The antibody Fv covered a mostly helical surface of sulfhydryl light chain, a protein from oysters (Ostreidae). The site mixed acidic side chains and lysines with methionine-rich hydrophobic patches, and took in several loops and the C-terminus.

Target sequence: MCEITDSQREDIKSAFNLFDKDNSGFIDAAELKTVLQTLKQNPTDKDVEDMIAELDKNGNKKIEYDEFEKFMADKFKSPDEAEEEMRNAFKIFDKDGSGKIDAKELRHAMKSLGETMTDGEVDEMIKAADQDSDGKVDYSEFVKIMMK

Starting antibody: VH: EVQLQQSGPELVQPGASVKISCKTSGYTFKYGFMHWVKQSHGKSLEWIGGIRARNSLTSYKQSFKDKATLTVDKSSSTAYMELNSLTSEDSAVYYCATGLFDYWGQGTLVTVSA VL: DILLTQSPAILSVSPGERVSFSCRASQSVDDRLHWFQQRINGSPRLLIEYASKLASGIPSRFSGSGSGTDFTLTINSVESEDIADYYCQQGRSNPLTFGSGTKLEIK

Folding the sequences together gives this model.
């Protein structure tokens, strides 16, 4: 459940409704950048392409309000809350409670959190996280890199 | 070593805009988060907002929503804050800080002349 | 917005004394309360994260405690380099907020 204020929800709804011309609960994916700019966001074209890929799950070039609201609510989380959610996602794979998981498990956890990162990007971050000699990653350090 | 180097002090006239830079080094900025914080003379710290470098999504304190604009340039590992329509109430030191607040820039003094 | 109230505004102590700083939140922030030091002309410096975890490079004379709404920063034996302003900050929810600060003076 998303933890946004009533004021934030009203802003999201108002921005979305400007482009939901038939009150269907949908907007064209092509309008996403403009909706975000109405919400005082300044994404690059690449960022918008990635967001469309996440939001238009069935490929019909429409974005549903409920999915958009969930997406925006996730992005309004405080850094402390976002860090805790990431730690919890990695902890699912930490069967022995060691604070470490292997690189494959790390990649799976990142994907489940909706992070669309290449294997090269993940490898780059793993190198920065002081991986130990047994091929496992200290995921608390990885989370710090993501939240830094 | 992690460093956040801010642009130098600004002396500007009322109604002007200013863009403060925060150049990062020593860590992978493109996946991180950057906070901006205001400190008026003799006063406490006030969070302005923050930006996720990877996707440029921002969160602002409501009072700064129409005053500040946060952006990033991932290729130069630099975050920016633009302050518009400046008044004497905007005179302050402005800081950037990493997402966990464990590293801070040196601060940028903005003085709006009367 | 979550209001953080720090008391007292000024603490004046002798070197070697134990000192405690109080921070009270207007609603529960769980353990998402962080402490910062700011020396004159300096940037804020993270001391304690998540109420009680000592930040990297911070001397062990600093400690933190509390949860929910009442939090305490303690310096076990004050040193002259500890002259600074001290702020609490909540990370529980946006907008993030800081306390009004407590100034530490050494007699």
């Amino acid at each position: 459940m998303c933890e946004i204020t009533d004021s934030q929800r009203e802003d999201i709804k108002s921005a979305f409704n400007l482009f939901d011309k038939d009150n269907s609960g949908f907007i064209d994916a092509a309008e996403l950048k403009t909706v975000l700019q109405t919400l005082k966001q300044n994404p690059t074209d690449k960022d918008v392409e990635d967001m469309i890929a996440e939001l238009d799950k069935n490929g019909n070039k429409k974005i549903e309000y409920d999915e958009f609201e969930k997406f925006m609510a996730d992005k309004f989380k405080s850094p402390d809350e976002a860090e805790e959610e990431m730690r919890n996602a990695f902890k699912i794979f930490d069967k022995d409670g060691s604070g470490k998981i292997d690189a494959k498990e790390l990649r799976h956890a990142m994907k489940s959190l909706g992070e669309t990162m290449t294997d090269g990007e993940v490898d780059e971050m793993i190198k920065a996280a002081d991986q130990d000699s047994d091929g496992k990653v200290d995921y608390s350090e990885f989370v710090k890199i993501m939240m830094k | 070593e992690v460093q956040l180097q801010q642009s130098g002090p600004e002396l500007v006239q009322p109604g002007a805009s200013v863009k403060i830079s925060c150049k990062t080094s020593g860590y992978t900025f493109k996946y991180g988060f950057m906070h901006w914080v205001k400190q008026s003379h003799g006063k406490s710290l006030e969070w302005i907002g923050g930006i996720r470098a990877r996707n440029s999504l921002t969160s602002y304190k409501q009072s700064f929503k129409d005053k500040a604009t946060l952006t990033v340039d991932k290729s130069s590992s630099t975050a920016y804050m633009e302050l518009n329509s400046l008044t004497s109430e905007d005179s302050a030191v402005y800081y950037c800080a990493t997402g966990l607040f464990d590293y801070w820039g040196q601060g940028t003094l903005v003085t709006v002349s009367a | 917005d979550i209001l953080l109230t720090q008391s007292p505004a000024i603490l004046s102590v002798s070197p070697g004394e134990r000192v405690s700083f109080s921070c009270r939140a207007s609603q529960s922030v769980d353990d998402r309360l962080h402490w910062f030091q700011q020396r004159i002309n300096g940037s804020p410096r993270l001391l304690i994260e998540y109420a009680s975890k000592l930040a990297s490079g911070i001397p062990s004379r600093f400690s933190g405690s509390g949860s929910g709404t009442d939090f305490t920063l303690t310096i076990n034996s004050v040193e002259s380099e500890d002259i600074a302003d001290y702020y609490c900050q909540q990370g529980r929810s946006n907008p993030l907020t800081f306390g009004s600060g407590t100034k530490l003076e050494i007699k």

Every effect on binding described here came from a computed assessment of a modelled structure, and nothing was measured. Numbering runs sequentially along each chain. Antibody residues are marked heavy-chain or light-chain; all others belong to the target.

## Round 1: light-chain H34N

Light-chain H34N, in CDR-L1, sharply reduced predicted binding relative to the starting design. The histidine had hydrogen-bonded to target D80. The shorter asparagine may not have reached that carboxylate, but the variant could not be placed reliably enough to tell.

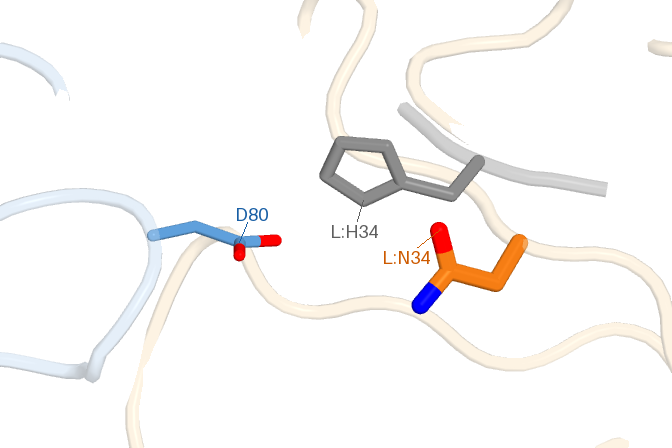
Light-chain H34N beside target D80, with the old side chain gray, the new one orange and the target's residues blue. Each close-up shows one of several predicted models, with close polar atoms joined by dashes; the text follows the consensus of the predictions, so the two can differ.

## Round 2: heavy-chain Y27K

With heavy-chain Y27K in CDR-H1, the modelled interaction got much weaker. The tyrosine had rested against target K148, whereas lysine brought a probably repulsive positive charge close to it. Heavy-chain Y103 picked up contact with K148, but heavy-chain F33 lost its backbone hydrogen bond to that residue.

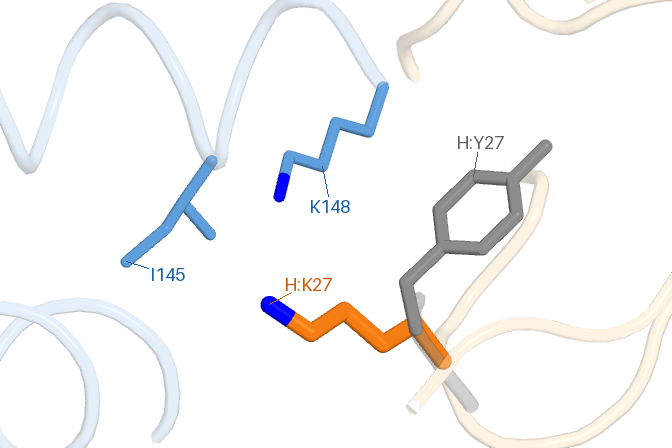
Heavy-chain Y27K with target I145 and K148.

## Round 3: light-chain N94R

Light-chain N94R, in CDR-L3, was predicted to weaken binding greatly. The asparagine had sat against S78 in a target loop. Arginine may have been too bulky there, though no dependable arrangement of the complex emerged.

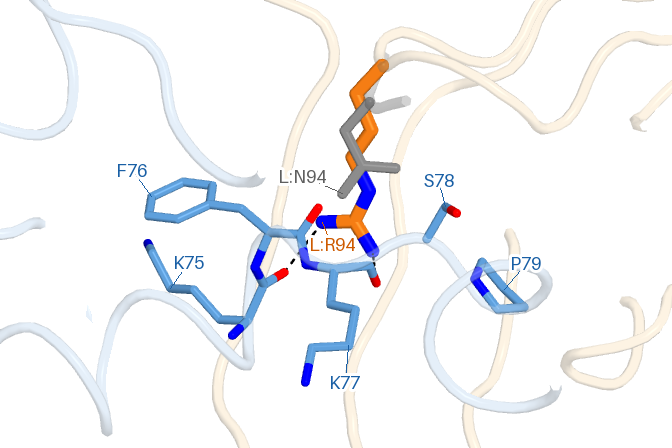
Light-chain N94R beside target K75 through P79.

## Round 4: heavy-chain Y27E

Heavy-chain Y27E left predicted binding greatly reduced. Glutamate could in principle pair with target K148, but the model did not settle on a binding mode. Since both charges fared badly here, the neutral ring's packing against the lysine probably mattered.

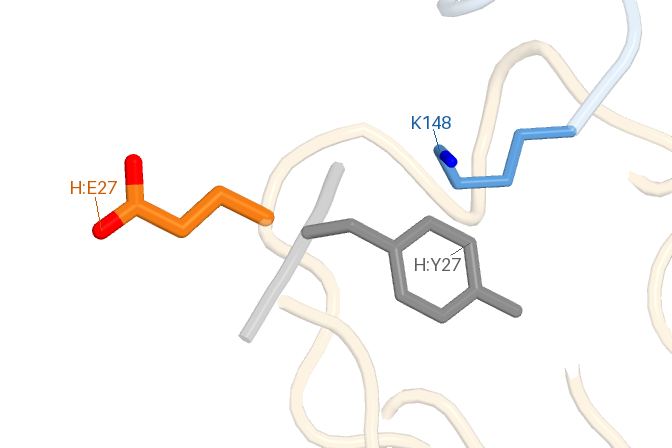
Heavy-chain Y27E near target K148, overlaid on the earlier design's pose.

## Round 5: heavy-chain Y27D + light-chain G91D

The modelled interaction got far weaker with heavy-chain Y27D + light-chain G91D. The first edit removed the ring against target K148; the second replaced a CDR-L3 glycine whose backbone hydrogen-bonded to S78. A carboxylate near target D80 might also have been repelled, but the variant's placement was uncertain and the edits' effects could not be separated.

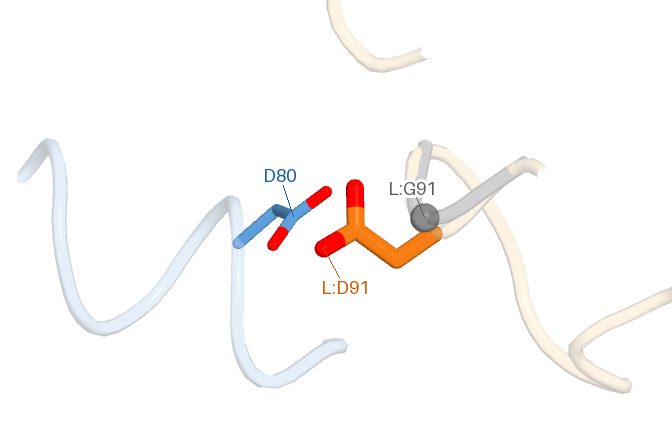
Light-chain G91D near target D80, overlaid on the earlier design's pose.

## Round 6: heavy-chain L57Y

Heavy-chain L57Y, in CDR-H2, reduced predicted binding. Leucine had nestled among target Q41, M51, F71 and K75, and tyrosine kept all but Q41. A flat, hydroxyl-bearing ring seemed to fit this partly hydrophobic patch less well than a branched aliphatic side chain.

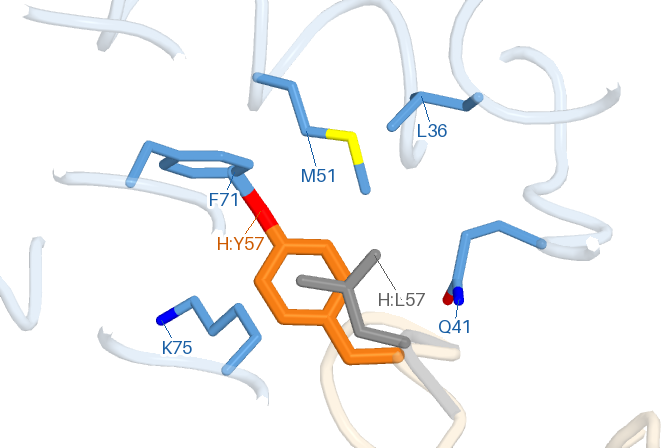
Heavy-chain L57Y among target L36, Q41, M51, F71 and K75.

## Round 7: heavy-chain L57V + T58Y

Together, heavy-chain L57V + T58Y were predicted to weaken binding. The shorter valine reached only target K75. Tyrosine kept the backbone hydrogen bond to Q41 and replaced threonine's side-chain bond with packing on K40 and Q41 and a bond to the K40 backbone.

Elsewhere, heavy-chain R54 traded its bond to the target T116 backbone for contact with M117, and heavy-chain L100 left K144. Lost leucine packing was a plausible cause, though not an isolated one.

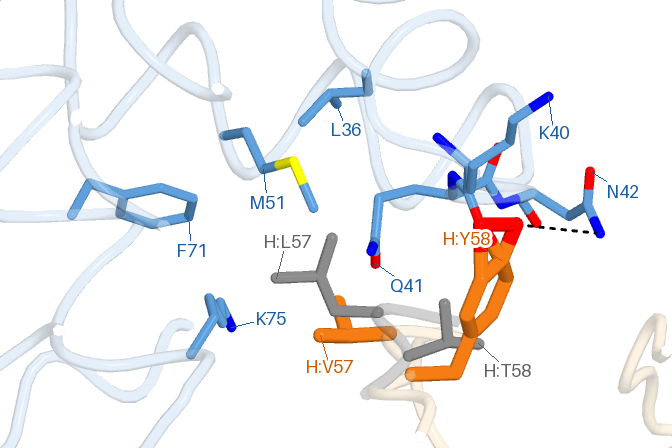
Heavy-chain L57V + T58Y with target K40, Q41, M51, F71 and K75.

## Round 8: heavy-chain N55D + light-chain L96R

Predicted binding was reduced by heavy-chain N55D + light-chain L96R. In CDR-H2, the aspartate only grazed the target, as asparagine had, but put negative charge near D47. In CDR-L3, arginine retained contact with P79 and formed a salt bridge with D80.

Heavy-chain F33 also gained contact with M147, but hydrogen bonds from light-chain Y50 to D80 and from heavy-chain S56 to D47 disappeared. Either new charge could have disturbed its polar neighbours.

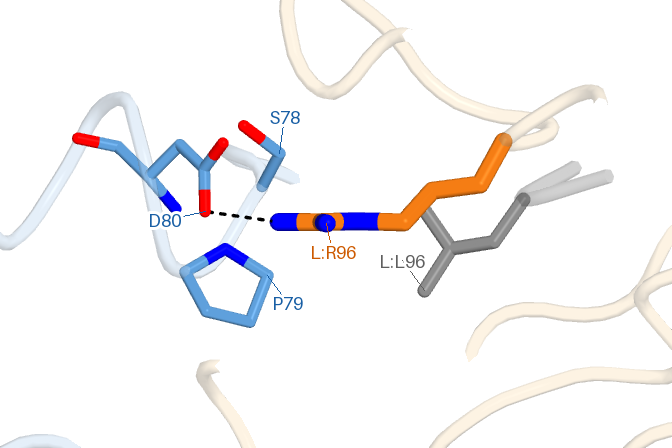
Light-chain L96R with target S78, P79 and D80.

## Round 9: heavy-chain S56V

With heavy-chain S56V in CDR-H2, the modelled interaction got stronger, and this variant became the current lead. Serine's hydrogen bond to target D47 gave way to valine packing against the same residue. The heavy-chain K74 salt bridge to D47 and the heavy-chain R54 bond to the T116 backbone were also lost.

These contacts did not readily explain the gain. Exposed polar bonds compete with water, so valine's packing may have been worth more.

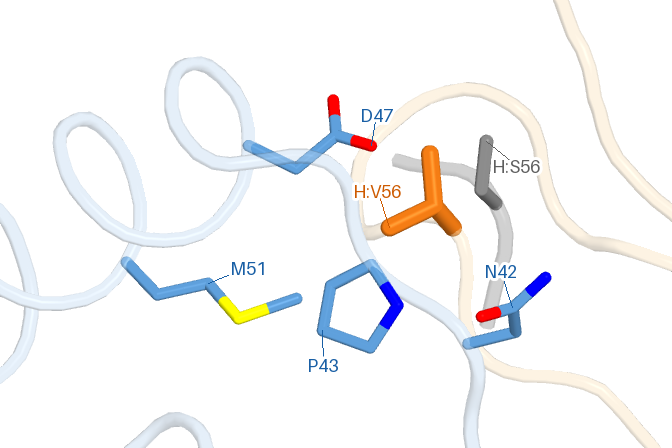
Heavy-chain S56V with target N42, P43, D47 and M51.

## Round 10: heavy-chain F33Y

Heavy-chain F33Y, in CDR-H1, left predicted binding essentially unchanged from the current lead and was not kept. The ring's contact shifted from target P79 to M147, while the backbone hydrogen bond to K148 held. This looked like an even exchange of nonpolar partners.

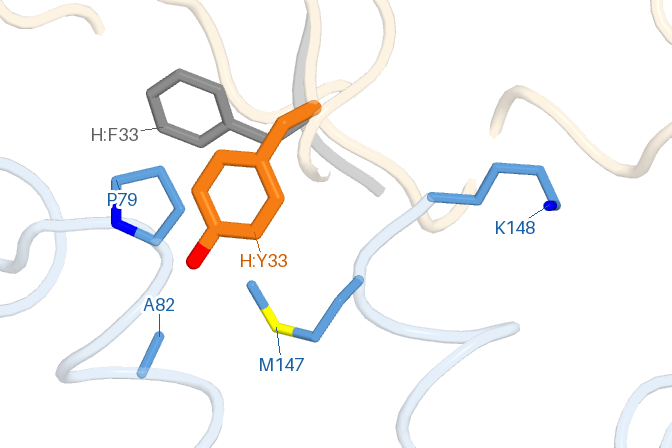
Heavy-chain F33Y with target P79, A82, M147 and K148.

## Round 11: heavy-chain Y31F + L57S

Heavy-chain Y31F + L57S was predicted to weaken binding severely. In CDR-H1, phenylalanine stayed on target M146 but exchanged M117 for E121 and M125. Serine kept only K75, giving up leucine's contacts with Q41, F71 and M72.

Nearby interactions of the current lead also vanished: the heavy-chain R52 salt bridge to D74, and heavy-chain N55's contacts with F71 and D74. Heavy-chain R54 regained its bond to T116. Vacating the hydrophobic patch may have loosened CDR-H2, although the CDR-H1 edit could have contributed.

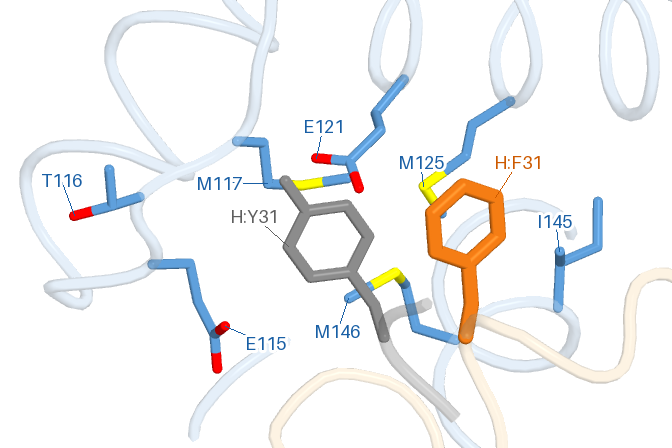
Heavy-chain Y31F with target M117, E121, M125 and M146.

## Round 12: heavy-chain N55W

Heavy-chain N55W made the modelled interaction weaker. Asparagine had touched target F71 and hydrogen-bonded to D74; tryptophan spread over D50, M51, E54, F71 and K75 without that bond. Heavy-chain R52 lost its salt bridge to D74, and heavy-chain L57 came off F71.

Although heavy-chain R54 bonded to T116 and heavy-chain K74 paired with D47 again, the large ring appeared to displace more useful interactions than it supplied.

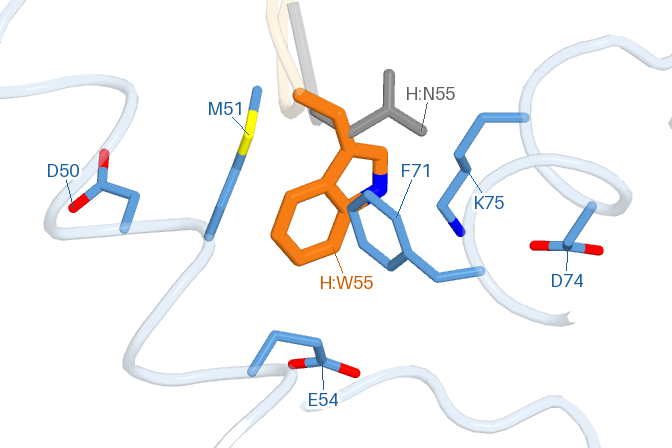
Heavy-chain N55W with target D50, M51, E54, F71, D74 and K75.

## Round 13: heavy-chain F33Y + A53L

Predicted binding was improved by heavy-chain F33Y + A53L, and both joined heavy-chain S56V in the current lead. Tyrosine lay against both target P79 and M147, without the earlier backbone bond to K148. Neither alanine nor leucine at the CDR-H2 position touched the target consistently.

Elsewhere, heavy-chain S59 gained a hydrogen bond to the K75 backbone, the light-chain R92 backbone bonded to S78, and light-chain L96 met P79. Because the tyrosine alone had been neutral, the leucine probably helped indirectly, perhaps by reseating the loop, either by itself or in concert with the tyrosine.

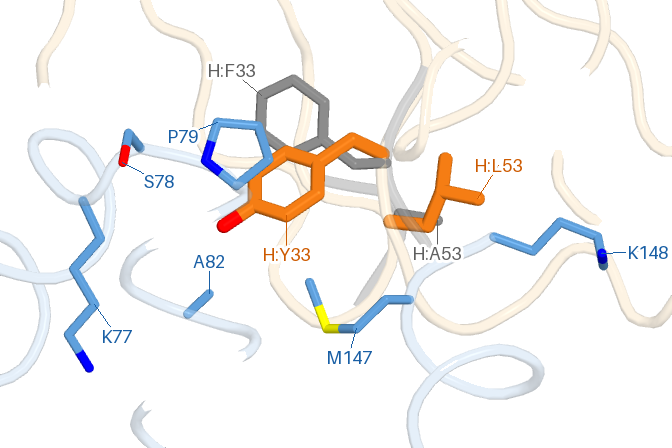
Heavy-chain F33Y + A53L with target S78, P79, A82, M147 and K148.

## Round 14: heavy-chain R52I + T98Y

The modelled interaction got weaker with heavy-chain R52I + T98Y. Isoleucine in CDR-H2 still touched target D74 but could not form arginine's salt bridge. Tyrosine in CDR-H3 stayed against K148 and added a hydrogen bond to its backbone.

Heavy-chain F29 bonded to K148 and heavy-chain Y31 reached M86 and E115, while heavy-chain Y27, G32 and L100 lost their respective contacts with K148, M146 and M147. The missing charge pair or this rearrangement around the target's C-terminus could have been responsible.

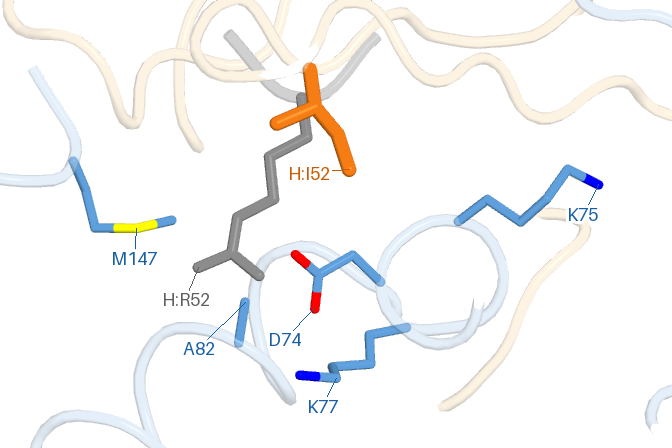
Heavy-chain R52I with target D74, K75, K77, A82 and M147.

## Round 15: heavy-chain Y33W + R54Y

Heavy-chain Y33W + R54Y reduced predicted binding. Tryptophan kept target P79 and M147 and added A82. In CDR-H2, arginine's salt bridges to D74 and E115 gave way to tyrosine packing against T116 and M117 and bonding to their backbones. Hydrogen bonding to K75 passed from heavy-chain S59 to heavy-chain T58. Losing the positive charge between acidic residues was a plausible cost, but neither edit was tried alone.

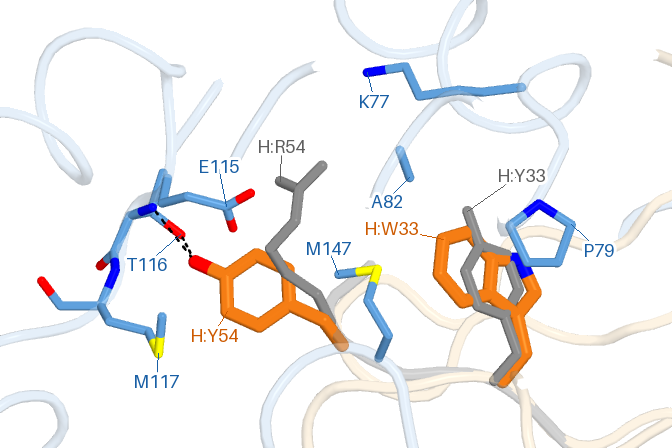
Heavy-chain Y33W + R54Y with target P79, A82, E115, T116, M117 and M147.

## Round 16: heavy-chain G99N

Heavy-chain G99N, in CDR-H3, was predicted to weaken binding. Glycine had only brushed target P79, M147 and K148, whereas asparagine pressed against M147 and hydrogen-bonded to its backbone. Heavy-chain L100 gained P79, but heavy-chain G32 lost its backbone bond to M146, and heavy-chain R52 and T98 lost packing on D74 and K148, respectively. Glycine probably left room that its neighbours needed.

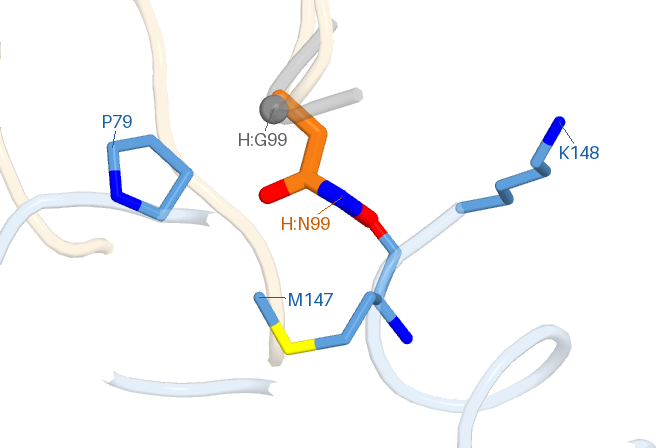
Heavy-chain G99N with target P79, M147 and K148.

## What the predictions favored

The best design carried heavy-chain F33Y + A53L + S56V with the original light chain, and its predicted binding was greatly improved over the start.

Final antibody: VH: EVQLQQSGPELVQPGASVKISCKTSGYTFKYGYMHWVKQSHGKSLEWIGGIRLRNVLTSYKQSFKDKATLTVDKSSSTAYMELNSLTSEDSAVYYCATGLFDYWGQGTLVTVSA VL: DILLTQSPAILSVSPGERVSFSCRASQSVDDRLHWFQQRINGSPRLLIEYASKLASGIPSRFSGSGSGTDFTLTINSVESEDIADYYCQQGRSNPLTFGSGTKLEIK

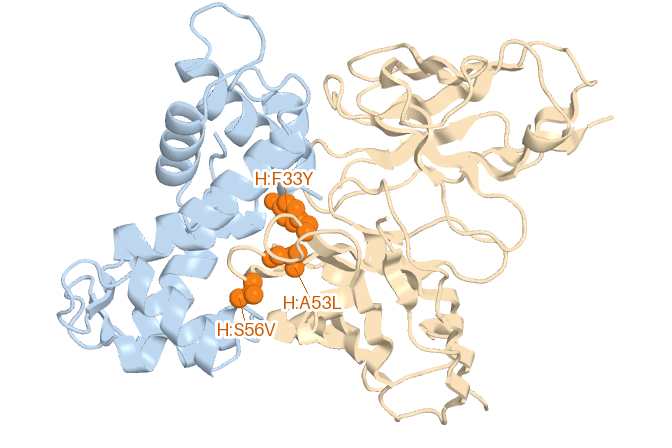
The whole final complex, with the target pale blue, the antibody pale orange and side chains that differ from the start as orange spheres.

At the target's C-terminus, the predictions favored aromatic packing with room to settle: heavy-chain Y27 on K148, heavy-chain Y33 across P79 and M147, and glycine at heavy-chain position 99. Around target S78 to D80, they favored keeping light-chain H34 and N94 and, on evidence from paired edits, light-chain G91 and L96.

In CDR-H2, the preferred side chains were moderately sized: heavy-chain L57 against F71 and M72, heavy-chain V56 against D47, and heavy-chain N55 bonding to D74. Heavy-chain L53 helped alongside heavy-chain Y33 without steady target contact. Heavy-chain R52 and R54 supplied positive charge to the acidic D74 and E115 patch, though they were only replaced in paired edits.

The predictions disfavored either charge at heavy-chain position 27, the larger rings tried at heavy-chain positions 55 and 57, and combinations that shortened heavy-chain L57. New contacts generally did not pay when they displaced established ones around target D74, D80 or the C-terminus.